# Antibody design against a Mucilaginibacter DUF2442 domain-containing protein

The target is a DUF2442 domain-containing protein from Mucilaginibacter.

Target sequence: MESETPSFRFALEYAGESVNCEVVMKSACYDILFDDRWMASIEHTDDFTWIQASGVILPESIIDEIGLRVESEYK

Starting antibody Fv, with each chain numbered sequentially: VH: QVQLVQSGSELKKPGASVKVSCKASGYTFTDYAINWVRQAPGQGLEWMGWINTRYGKPTYAQGFTGRFVFSLDTSVSTAYLQISSLKAEDTAVYYCARIDLLLDSSGKFAIVMDVWGQGTTVTVSS VL: DIQMTQSPSTLSASVGDRVTITCRASQSIKSDLAWYQQKPGKAPKLLIYKASTLQSGVPSRFSGSGSGTEFTLTISSLQPDDFATYYCQQDYGELYTFGQGTKLEIK

Computed backbone of the complex, before any changes:
Amino acid sequence: MESETPSFRFALEYAGESVNCEVVMKSACYDILFDDRWMASIEHTDDFTWIQASGVILPESIIDEIGLRVESEYK
Amino acid sequence: QVQLVQSGSELKKPGASVKVSCKASGYTFTDYAINWVRQAPGQGLEWMGWINTRYGKPTYAQGFTGRFVFSLDTSVSTAYLQISSLKAEDTAVYYCARIDLLLDSSGKFAIVMDVWGQGTTVTVSS
Amino acid sequence: DIQMTQSPSTLSASVGDRVTITCRASQSIKSDLAWYQQKPGKAPKLLIYKASTLQSGVPSRFSGSGSGTEFTLTISSLQPDDFATYYCQQDYGELYTFGQGTKLEIK
């Protein structure tokens, strides 16, 4: 696991629970952690959408919300 | 009922190819990733990797990045494992299993393989 | 890869015995560990997830404990149906791994 990478955290509502969502920037994707547990990775597509590259299948609305936070955080 | 039903046993010669199917029913196929797990005769379970059923993107464990290909046909809720250039060491039972997200007693998320196919025996003999 | 090491590899026991199987991770996996039971010719069956939570339908004589790198599966009073092979499995990382298994045999 690579640890020399930018990351940020925010509170996310999922399945009736508030989770601490951490986003870790990698060379080709972003790793998504809920309460420090790795859940998935997501990728930005060429047409400004987000797709899930690996991990647990999360609802598309959650992937989109995380993607918007990535875009806001890293412009 | 939630279930995964795999294709039947295969007997192959070295150098041939095999394609194992894993058909899901009783749930929305694209909401759960599918794992593949190998068990050689008399050996333990070996995680081969998984495939994201929404986007068709596979992830392979080390040692399975060559001759092993995961694929999908979402129109029939089916995952496939294809093994090319078969070797005697590929003789094994191959399982598919779905990844589910559950809540533990503290309300924290847990990842499990809760539903397994019955297994497909692939035998490679010269 | 995160390596999972089980001990013992084989365990002989009698009905009614209390048995303990251990699983050690090569690095901390917090509590991201599951236990599976497998009988000959059958697919594995989930027993315990997140180290200590019993799957629905699993008898209460099964329990799990541990965190970090050391985990145990305990059967408080062994029943005839419990003779099987047991596997631990970590789901902490993107790449999962199983322990090598512990075969529980009739003494």
């Amino acid at each position: 696991m690579e640890s020399e990478t930018p990351s940020f955290r925010f509170a996310l509502e999922y399945a009736g629970e508030s989770v601490n969502c951490e986003v870790v920037m990698k060379s080709a994707c972003y790793d998504i952690l809920f309460d420090d547990r790795w859940m998935a990775s997501i990728e930005h597509t060429d047409d400004f959408t987000w797709i899930q590259a690996s991990g647990v299948i999360l609802p598309e609305s959650i992937i989109d919300e995380i993607g918007l936070r990535v875009e806001s955080e890293y412009k | 009922q939630v279930q995964l039903v795999q294709s039947g046993s295969e007997l192959k010669k070295p150098g041939a190819s095999v394609k194992v199917s894993c058909k899901a029913s009783g749930y929305t196929f694209t909401d759960y990733a599918i794992n593949w797990v190998r068990q050689a005769p008399g050996q333990g379970l070996e995680w081969m990797g998984w495939i994201n059923t929404r986007y068709g993107k596979p992830t392979y464990a080390q040692g399975f990045t060559g001759r092993f290909v995961f694929s999908l046909d979402t129109s029939v809720s089916t995952a496939y494992l294809q093994i090319s250039s078969l070797k005697a060491e590929d003789t094994a039972v191959y399982y598919c299993a779905r990844i589910d997200l559950l809540l533990d007693s503290s309300g924290k998320f847990a990842i499990v393989m809760d539903v397994w196919g019955q297994g497909t025996t692939v035998t490679v003999s010269s | 890869d995160i390596q999972m090491t089980q001990s013992p590899s084989t365990l002989s026991a009698s009905v009614g015995d209390r048995v303990t199987i251990t699983c050690r991770a090569s690095q901390s996996i917090k509590s991201d560990l599951a236990w599976y039971q497998q009988k000959p010719g059958k697919a594995p069956k989930l027993l315990i997830y997140k180290a200590s939570t019993l799957q629905s339908g699993v008898p209460s004589r099964f329990s799990g404990s541990g965190s970090g790198t050391e985990f145990t599966l305990t059967i408080s009073s062994l029943q005839p149906d419990d003779f099987a092979t047991y596997y631990c499995q970590q789901d902490y990382g993107e790449l999962y791994t199983f322990g090598q298994g512990t075969k529980l045999e009739i003494k």

All structures and binding outcomes here are computed predictions, not laboratory measurements.

## Heavy-chain loops around target Val56 and Ile57

Does heavy p.Leu101Glu bind more poorly than its parent, the starting design, as a colleague suspects?

No, it is predicted to bind more strongly, and it becomes the parent, the design that new candidates build on and are compared with. In CDR-H3, leucine packs against target Tyr14, Met39 and Val56. Glutamate gives up Met39, keeps the other two and hydrogen-bonds to Tyr14, while heavy Leu103 and Phe109 gain contact with target Glu17. The likely advantage is a polar tip that suits the tyrosine hydroxyl, on a stem that can still pack.

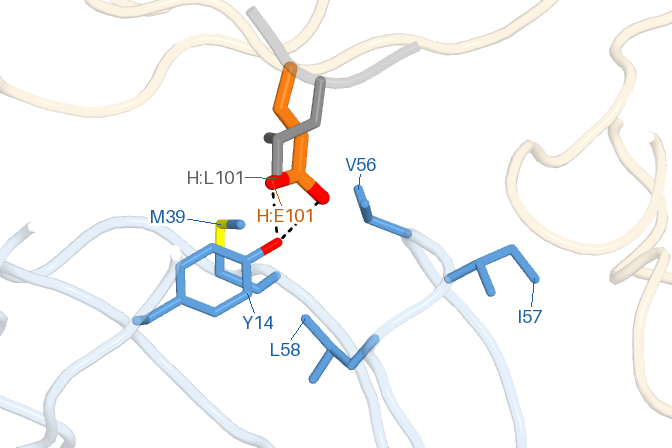
Heavy p.Leu101Glu near target Tyr14, Met39 and Val56, with the old side chain gray, the new one orange and target residues blue. Each close-up shows one of several predicted models, with close polar atoms joined by dashes; the text follows the consensus of the predictions, so the two can differ.

Would ordering heavy p.Ala33Leu, p.Arg54Lys and p.Ala110Thr together give me a better binder?

No, the prediction is an equivalent one, so the parent stays. Heavy Leu33 extends alanine's contact with target Ile57 to Gly55 and Val56. Heavy Lys54 trades a hydrogen bond to the target Leu58 backbone for a salt bridge with Glu60, and heavy Thr110 hydrogen-bonds to target Arg37. Losses elsewhere, including the salt bridge from heavy Lys108 to target Asp35, may offset these gains.

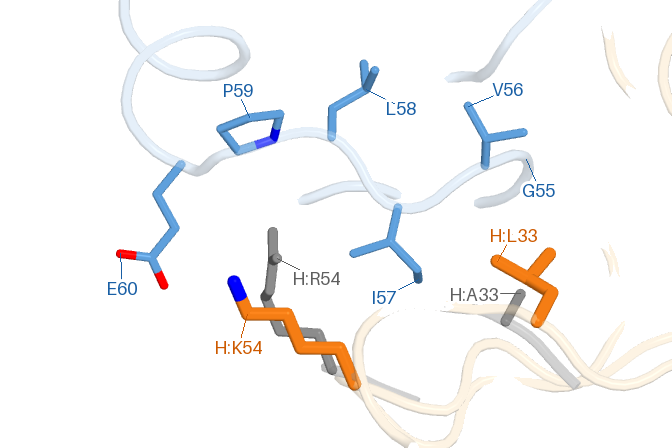
Heavy p.Arg54Lys and p.Ala33Leu beside target residues Gly55 to Glu60.

Does heavy p.Ile111Met leave binding unchanged?

No, predicted binding goes down, and the change is dropped. This CDR-H3 isoleucine rests against target Arg37 and Val56. The longer, more flexible methionine keeps both and also reaches Trp38, so the contacts do not explain the decline.

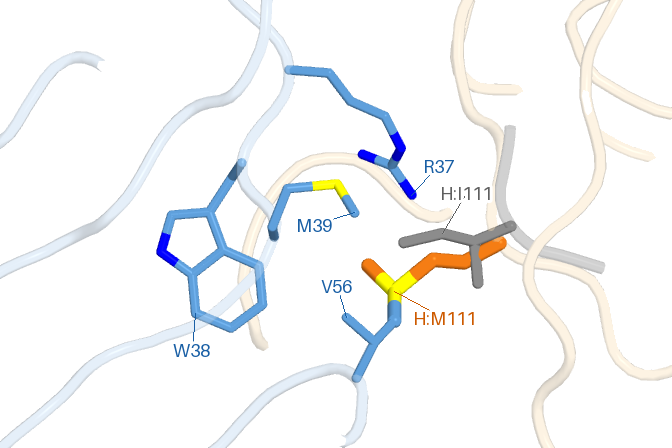
Heavy p.Ile111Met among target Arg37, Trp38, Met39 and Val56.

What affinity change is expected for heavy p.Asp31Asn?

None to speak of, and the parent is kept. Either side chain at this CDR-H1 position only grazes target Ile57, so removing the charge probably matters little.

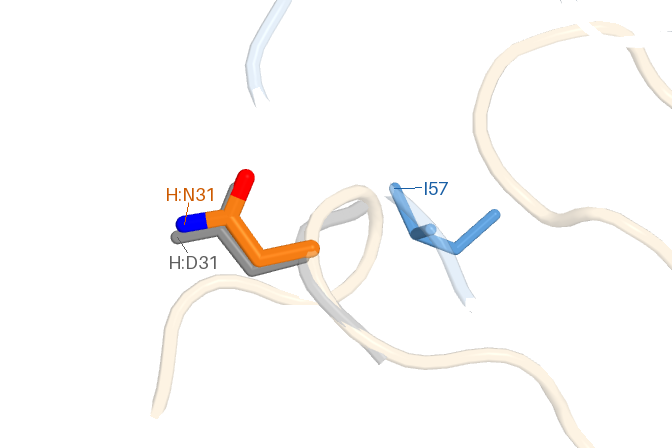
Heavy p.Asp31Asn next to target Ile57.

Is heavy p.Arg54Met likely to strengthen binding?

No, it is predicted to be neutral and is not kept. In CDR-H2, methionine packs on target Ile57 as arginine does, but lacks the hydrogen bond to the Leu58 backbone. That bond appears dispensable.

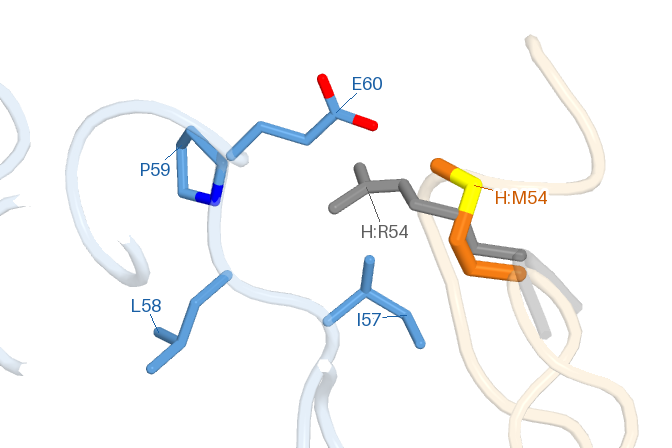
Heavy p.Arg54Met near target Ile57 and Leu58.

## The target's Tyr14 and Arg37 strands and their surroundings

After heavy p.Asn52Gly, heavy p.Phe109Tyr and light p.Asp32Glu, how well does the antibody bind?

About as well as before, by prediction, so the parent stands. Heavy Gly52 loses most of asparagine's contact with target Ile57. Heavy Phe109 lies across target Tyr14, Ala15, Glu17 and Val19, whereas tyrosine touches Tyr14 and Met39. Light Glu32 preserves the salt bridge to target Arg37 and adds packing, suggesting that either acid can serve there.

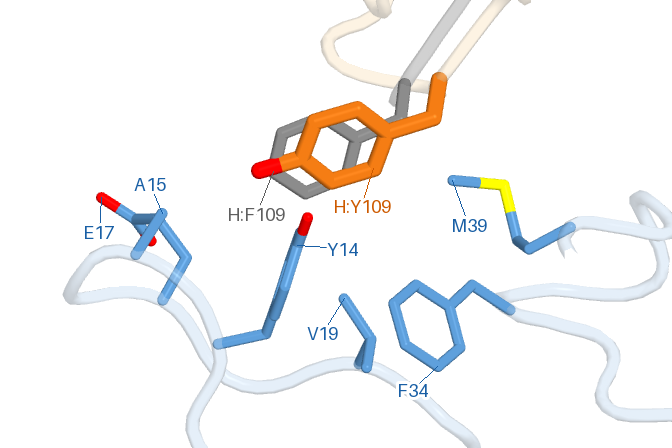
Heavy p.Phe109Tyr with target Tyr14, Ala15, Glu17, Val19 and Met39.

Does combining heavy p.Tyr55Trp, heavy p.Phe109Leu and light p.Asp91Asn weaken binding, as a colleague suspects?

Yes, predicted binding is weaker, and the candidate is set aside. Heavy Trp55 keeps tyrosine's packing on target Ile51 and Gln52, while heavy Leu109 contacts only target Tyr14 and Met39. Light Asn91 still hydrogen-bonds to target Arg37 but cannot form aspartate's salt bridge. Losing that charge pair or the aromatic ring at heavy 109 could be responsible, but neither is tested alone.

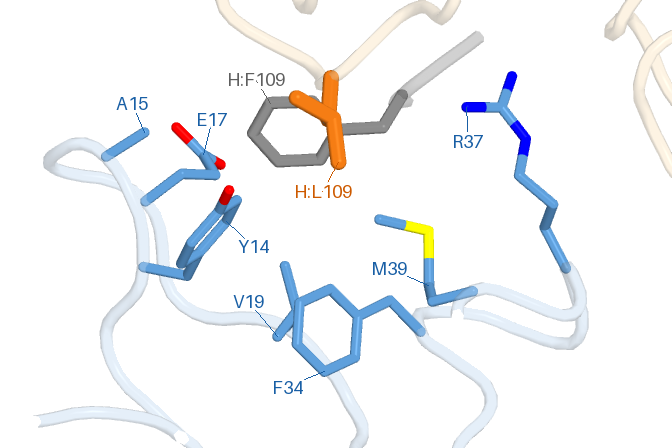
Heavy p.Phe109Leu near target Tyr14, Ala15, Glu17, Val19 and Met39.

Would ordering heavy p.Arg54Ile give me a better binder?

No, it is modelled as equivalent, and the parent remains. Like methionine, isoleucine keeps the packing on target Ile57 and loses the bond to the Leu58 backbone. A nonpolar contact seems to be enough here.

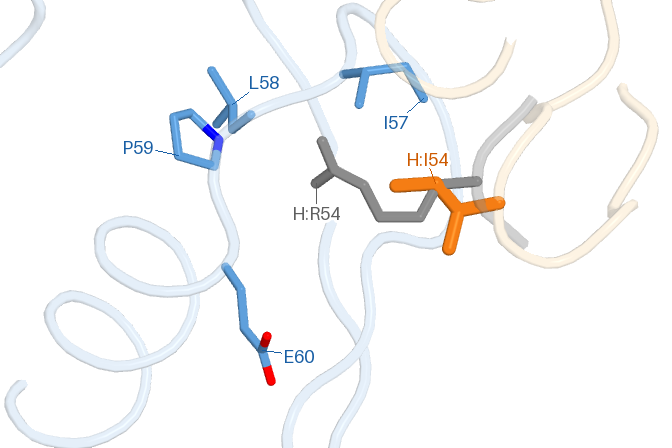
Heavy p.Arg54Ile beside target Ile57 and Leu58.

Does heavy p.Ile111Tyr leave binding unchanged?

No, computed binding falls sharply, and the change is discarded. Tyrosine adds target Met39 to isoleucine's contacts with Arg37 and Val56. However, heavy Glu101, Leu103 and Lys108 lose their packing on target Val56, Glu17 and Asp35, respectively. The bulky ring probably pushes the rest of CDR-H3 out of place.

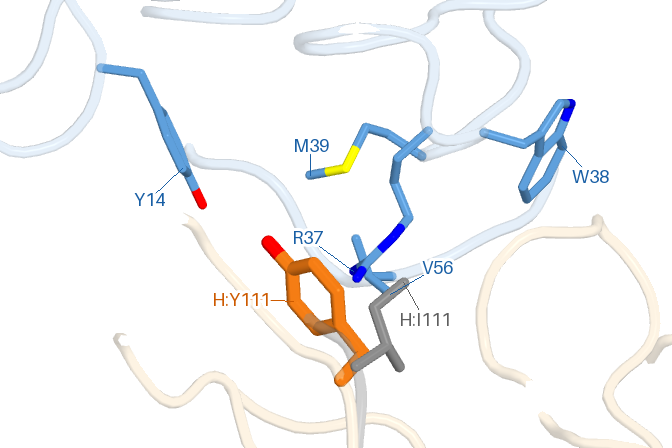
Heavy p.Ile111Tyr among target Arg37, Met39 and Val56.

What affinity change is expected for heavy p.Thr30Leu with p.Tyr55Met and p.Glu101Tyr?

A large predicted decrease, so none is carried forward. Heavy position 30 only brushes target Ile57 either way, and heavy Met55 keeps target Ile51 while swapping Gln52 for Ala53. Heavy Tyr101 leaves target Tyr14, losing the hydrogen bond, and lies against Met39, Val56 and Leu58. Light Glu94 also loses its bond to target Ser54. The missing Tyr14 bond is a plausible cause, though three changes share this result.

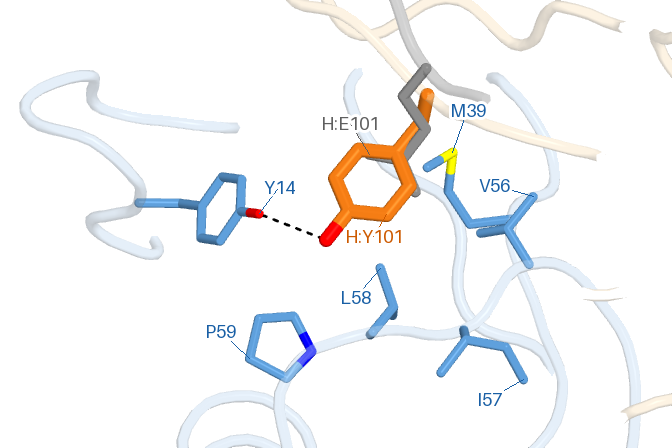
Heavy p.Glu101Tyr with target Tyr14, Met39, Val56 and Leu58.

## CDR-H3 and CDR-H2 across the binding site

Is heavy p.Ile99Leu likely to strengthen binding?

Yes, it is predicted to, and this candidate becomes the parent. Isoleucine at the base of CDR-H3 hardly reaches target Val56, whereas leucine packs against it. Heavy Phe109 and Ile111 also gain contact with target Met39. Moving the branch one carbon outward seems to fit this hydrophobic patch better without adding bulk.

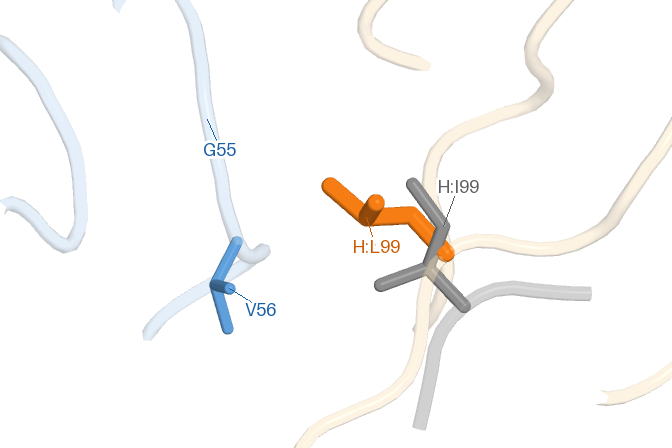
Heavy p.Ile99Leu beside target Gly55 and Val56.

After heavy p.Tyr32Ala, p.Lys57Gly and p.Glu101Lys, how well does the antibody bind?

Much less well, according to the prediction, and the parent is retained. No reliable bound arrangement emerges, so the new contacts are unknown. In the parent, heavy Tyr32 skims target Ile57, heavy Lys57 forms a salt bridge with target Glu43, and heavy Glu101 bonds to target Tyr14. Removing that salt bridge while reversing the charge at 101 may undo two anchors at once.

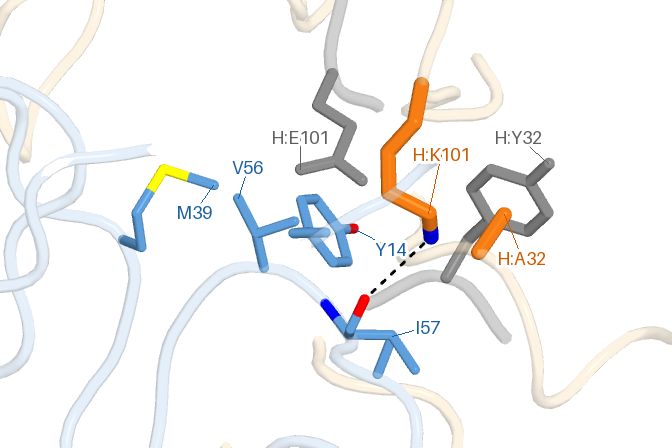
Heavy p.Glu101Lys and p.Tyr32Ala with target Tyr14, Met39, Val56 and Ile57.

Does heavy p.Ile111Tyr bind more poorly than this newer parent, as a colleague suspects?

Yes, far more poorly in the prediction, and it is again dropped. Tyrosine keeps isoleucine's contacts with target Arg37, Met39 and Val56 and even hydrogen-bonds to Tyr14. Yet heavy Glu101, Leu103 and Lys108 lose the same packing as before, which strengthens the inference that the ring is too large.

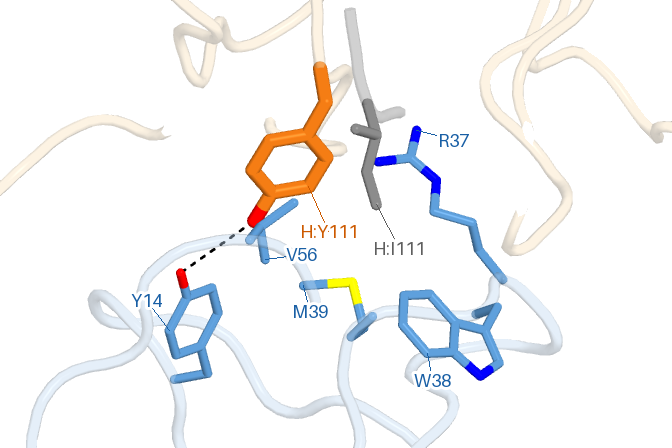
Heavy p.Ile111Tyr near target Tyr14, Arg37, Met39 and Val56.

Would ordering heavy p.Trp50Asp, p.Thr53Asp and p.Lys108Ala together give me a better binder?

No, a much worse one is predicted, so the parent stays. None of the new residues holds a stable contact with the target. Gone are heavy Trp50's packing on target Trp38, Ser54 and Gly55, heavy Thr53's faint touch on Ile57, and heavy Lys108's salt bridge with Asp35. Heavy Lys57 also parts from target Glu43. Replacing a broad aromatic surface with a small acid is a likely cause, but it is not isolated.

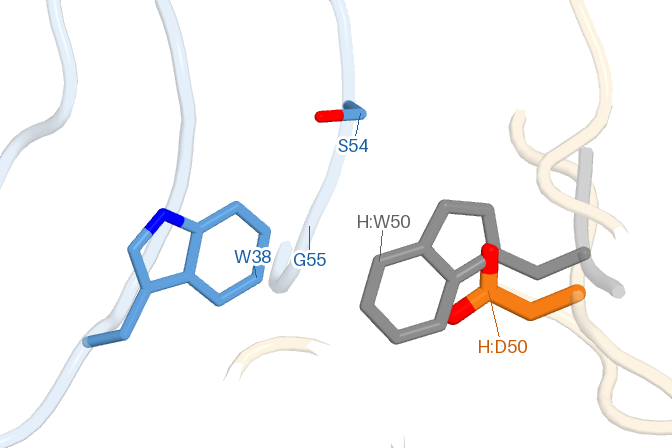
Heavy p.Trp50Asp beside target Trp38, Ser54 and Gly55.

Do heavy p.Asn52Asp, heavy p.Lys108Gly and light p.Gly93Leu leave binding unchanged?

Yes, predicted binding is about the same, and they are not adopted. Heavy Asp52 still packs on target Ile57, heavy Gly108 forfeits the salt bridge to target Asp35, and light Leu93 packs on target Trp38, which glycine scarcely touches. The Asp35 bridge therefore looks expendable, unless the new packing compensates for it.

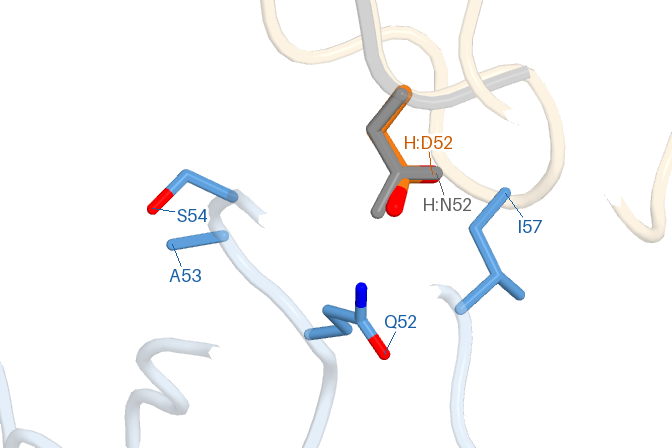
Heavy p.Asn52Asp near target Gln52 and Ile57.

## Around target Met39 and Ser54

What affinity change is expected for heavy p.Arg54Leu, heavy p.Ile111Met and light p.Tyr96Phe together?

A predicted increase, making this candidate the parent. Heavy Leu54 keeps target Ile57 without arginine's backbone bond, and heavy Met111 adds target Trp38 to Arg37, Met39 and Val56. Light position 96 has no lasting target contact before or after. Elsewhere, heavy Trp50 and Thr59 gain hydrogen bonds to target Ser54, and the heavy Phe109 backbone bonds to target Arg37. Methionine alone scores worse in an earlier parent, so its effect may depend on its neighbours, and no single change can take the credit.

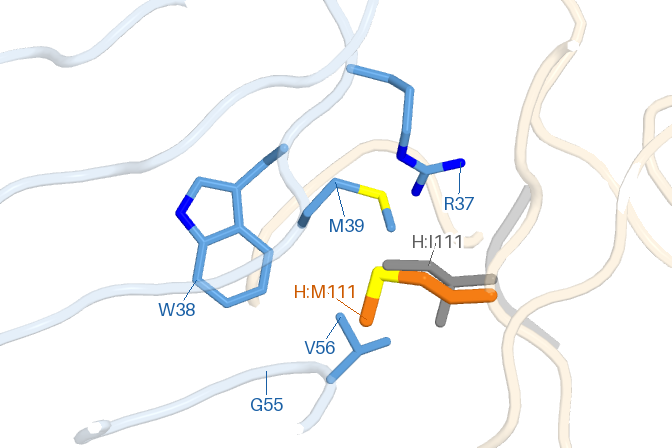
Heavy p.Ile111Met among target Arg37, Trp38, Met39 and Val56.

Is heavy p.Glu101Leu likely to strengthen binding?

No, it is predicted to weaken it, so glutamate stays. Leucine regains target Met39 but loses the hydrogen bond to Tyr14, while heavy Leu99 and Met111 lose contact with target Gly55 and Met39, respectively. This reversal mirrors the first candidate and supports the value of a polar partner for Tyr14.

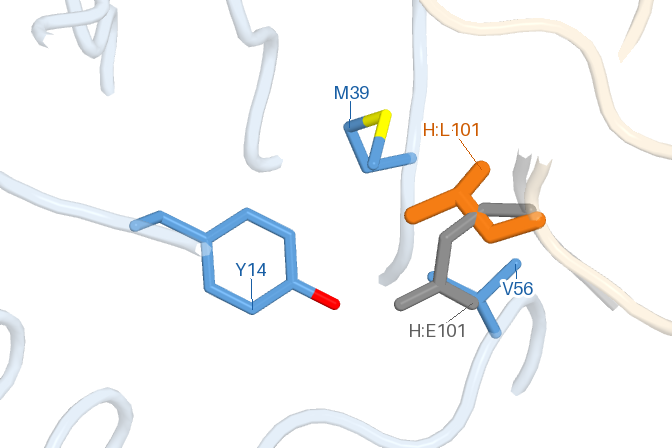
Heavy p.Glu101Leu with target Tyr14, Met39 and Val56.

After heavy p.Thr59Pro, how well does the antibody bind?

Far less well, by prediction, and the change is not kept. Proline has no hydroxyl to continue threonine's hydrogen bond to target Ser54. Heavy Trp50 loses its bond to that serine too, and heavy Lys57 loses target Glu43 and Ala53. Proline's constrained backbone probably distorts this stretch of CDR-H2.

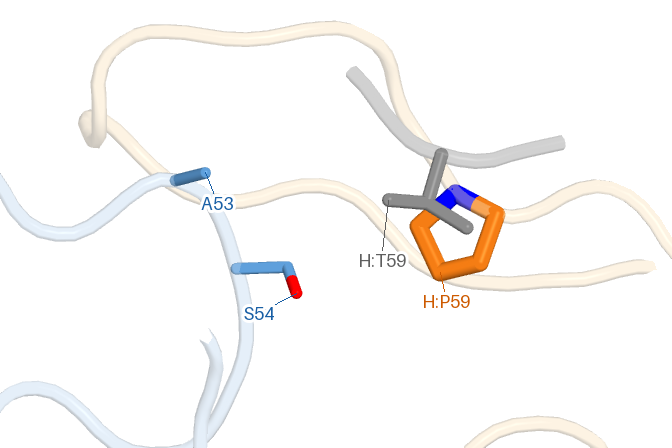
Heavy p.Thr59Pro beside target Ala53 and Ser54.

## The interface as a whole

The best design carries heavy p.Arg54Leu, p.Ile99Leu, p.Glu101 in place of Leu101, heavy p.Ile111Met and light p.Tyr96Phe. It is predicted to bind far better than the start, with a confidently modelled interface.

Final sequence: VH: QVQLVQSGSELKKPGASVKVSCKASGYTFTDYAINWVRQAPGQGLEWMGWINTLYGKPTYAQGFTGRFVFSLDTSVSTAYLQISSLKAEDTAVYYCARLDELLDSSGKFAMVMDVWGQGTTVTVSS VL: DIQMTQSPSTLSASVGDRVTITCRASQSIKSDLAWYQQKPGKAPKLLIYKASTLQSGVPSRFSGSGSGTEFTLTISSLQPDDFATYYCQQDYGELFTFGQGTKLEIK

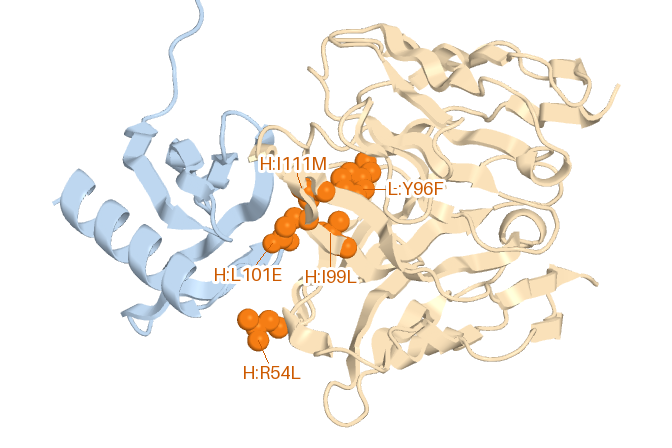
The final complex, with the target pale blue, the antibody pale orange and side chains that differ from the start as orange spheres.

What does this target want from a binder?

The predictions favor aliphatic packing around target Val56 and Met39, from leucine at heavy 99 and isoleucine or, in the final combination, methionine at heavy 111. They also favor glutamate at heavy 101 to hydrogen-bond with target Tyr14. The best model pairs target Arg37 with acids at light 32 and 91, and spreads heavy Phe109 over the Tyr14 region. In CDR-H2, heavy Trp50 and Thr59 hold target Ser54, Tyr55 covers target Ile51 and Gln52, and Lys57 pairs with target Glu43, though most of these are tested only in combinations.

Heavy 31 and 54 appear tolerant, with 54 accepting several side chains that pack on target Ile57. The predictions argue against tyrosine at heavy 111, proline at heavy 59, and combinations that remove heavy Trp50 or Glu101. They reward an added contact only some of the time, so each gain needs weighing against what its neighbours lose.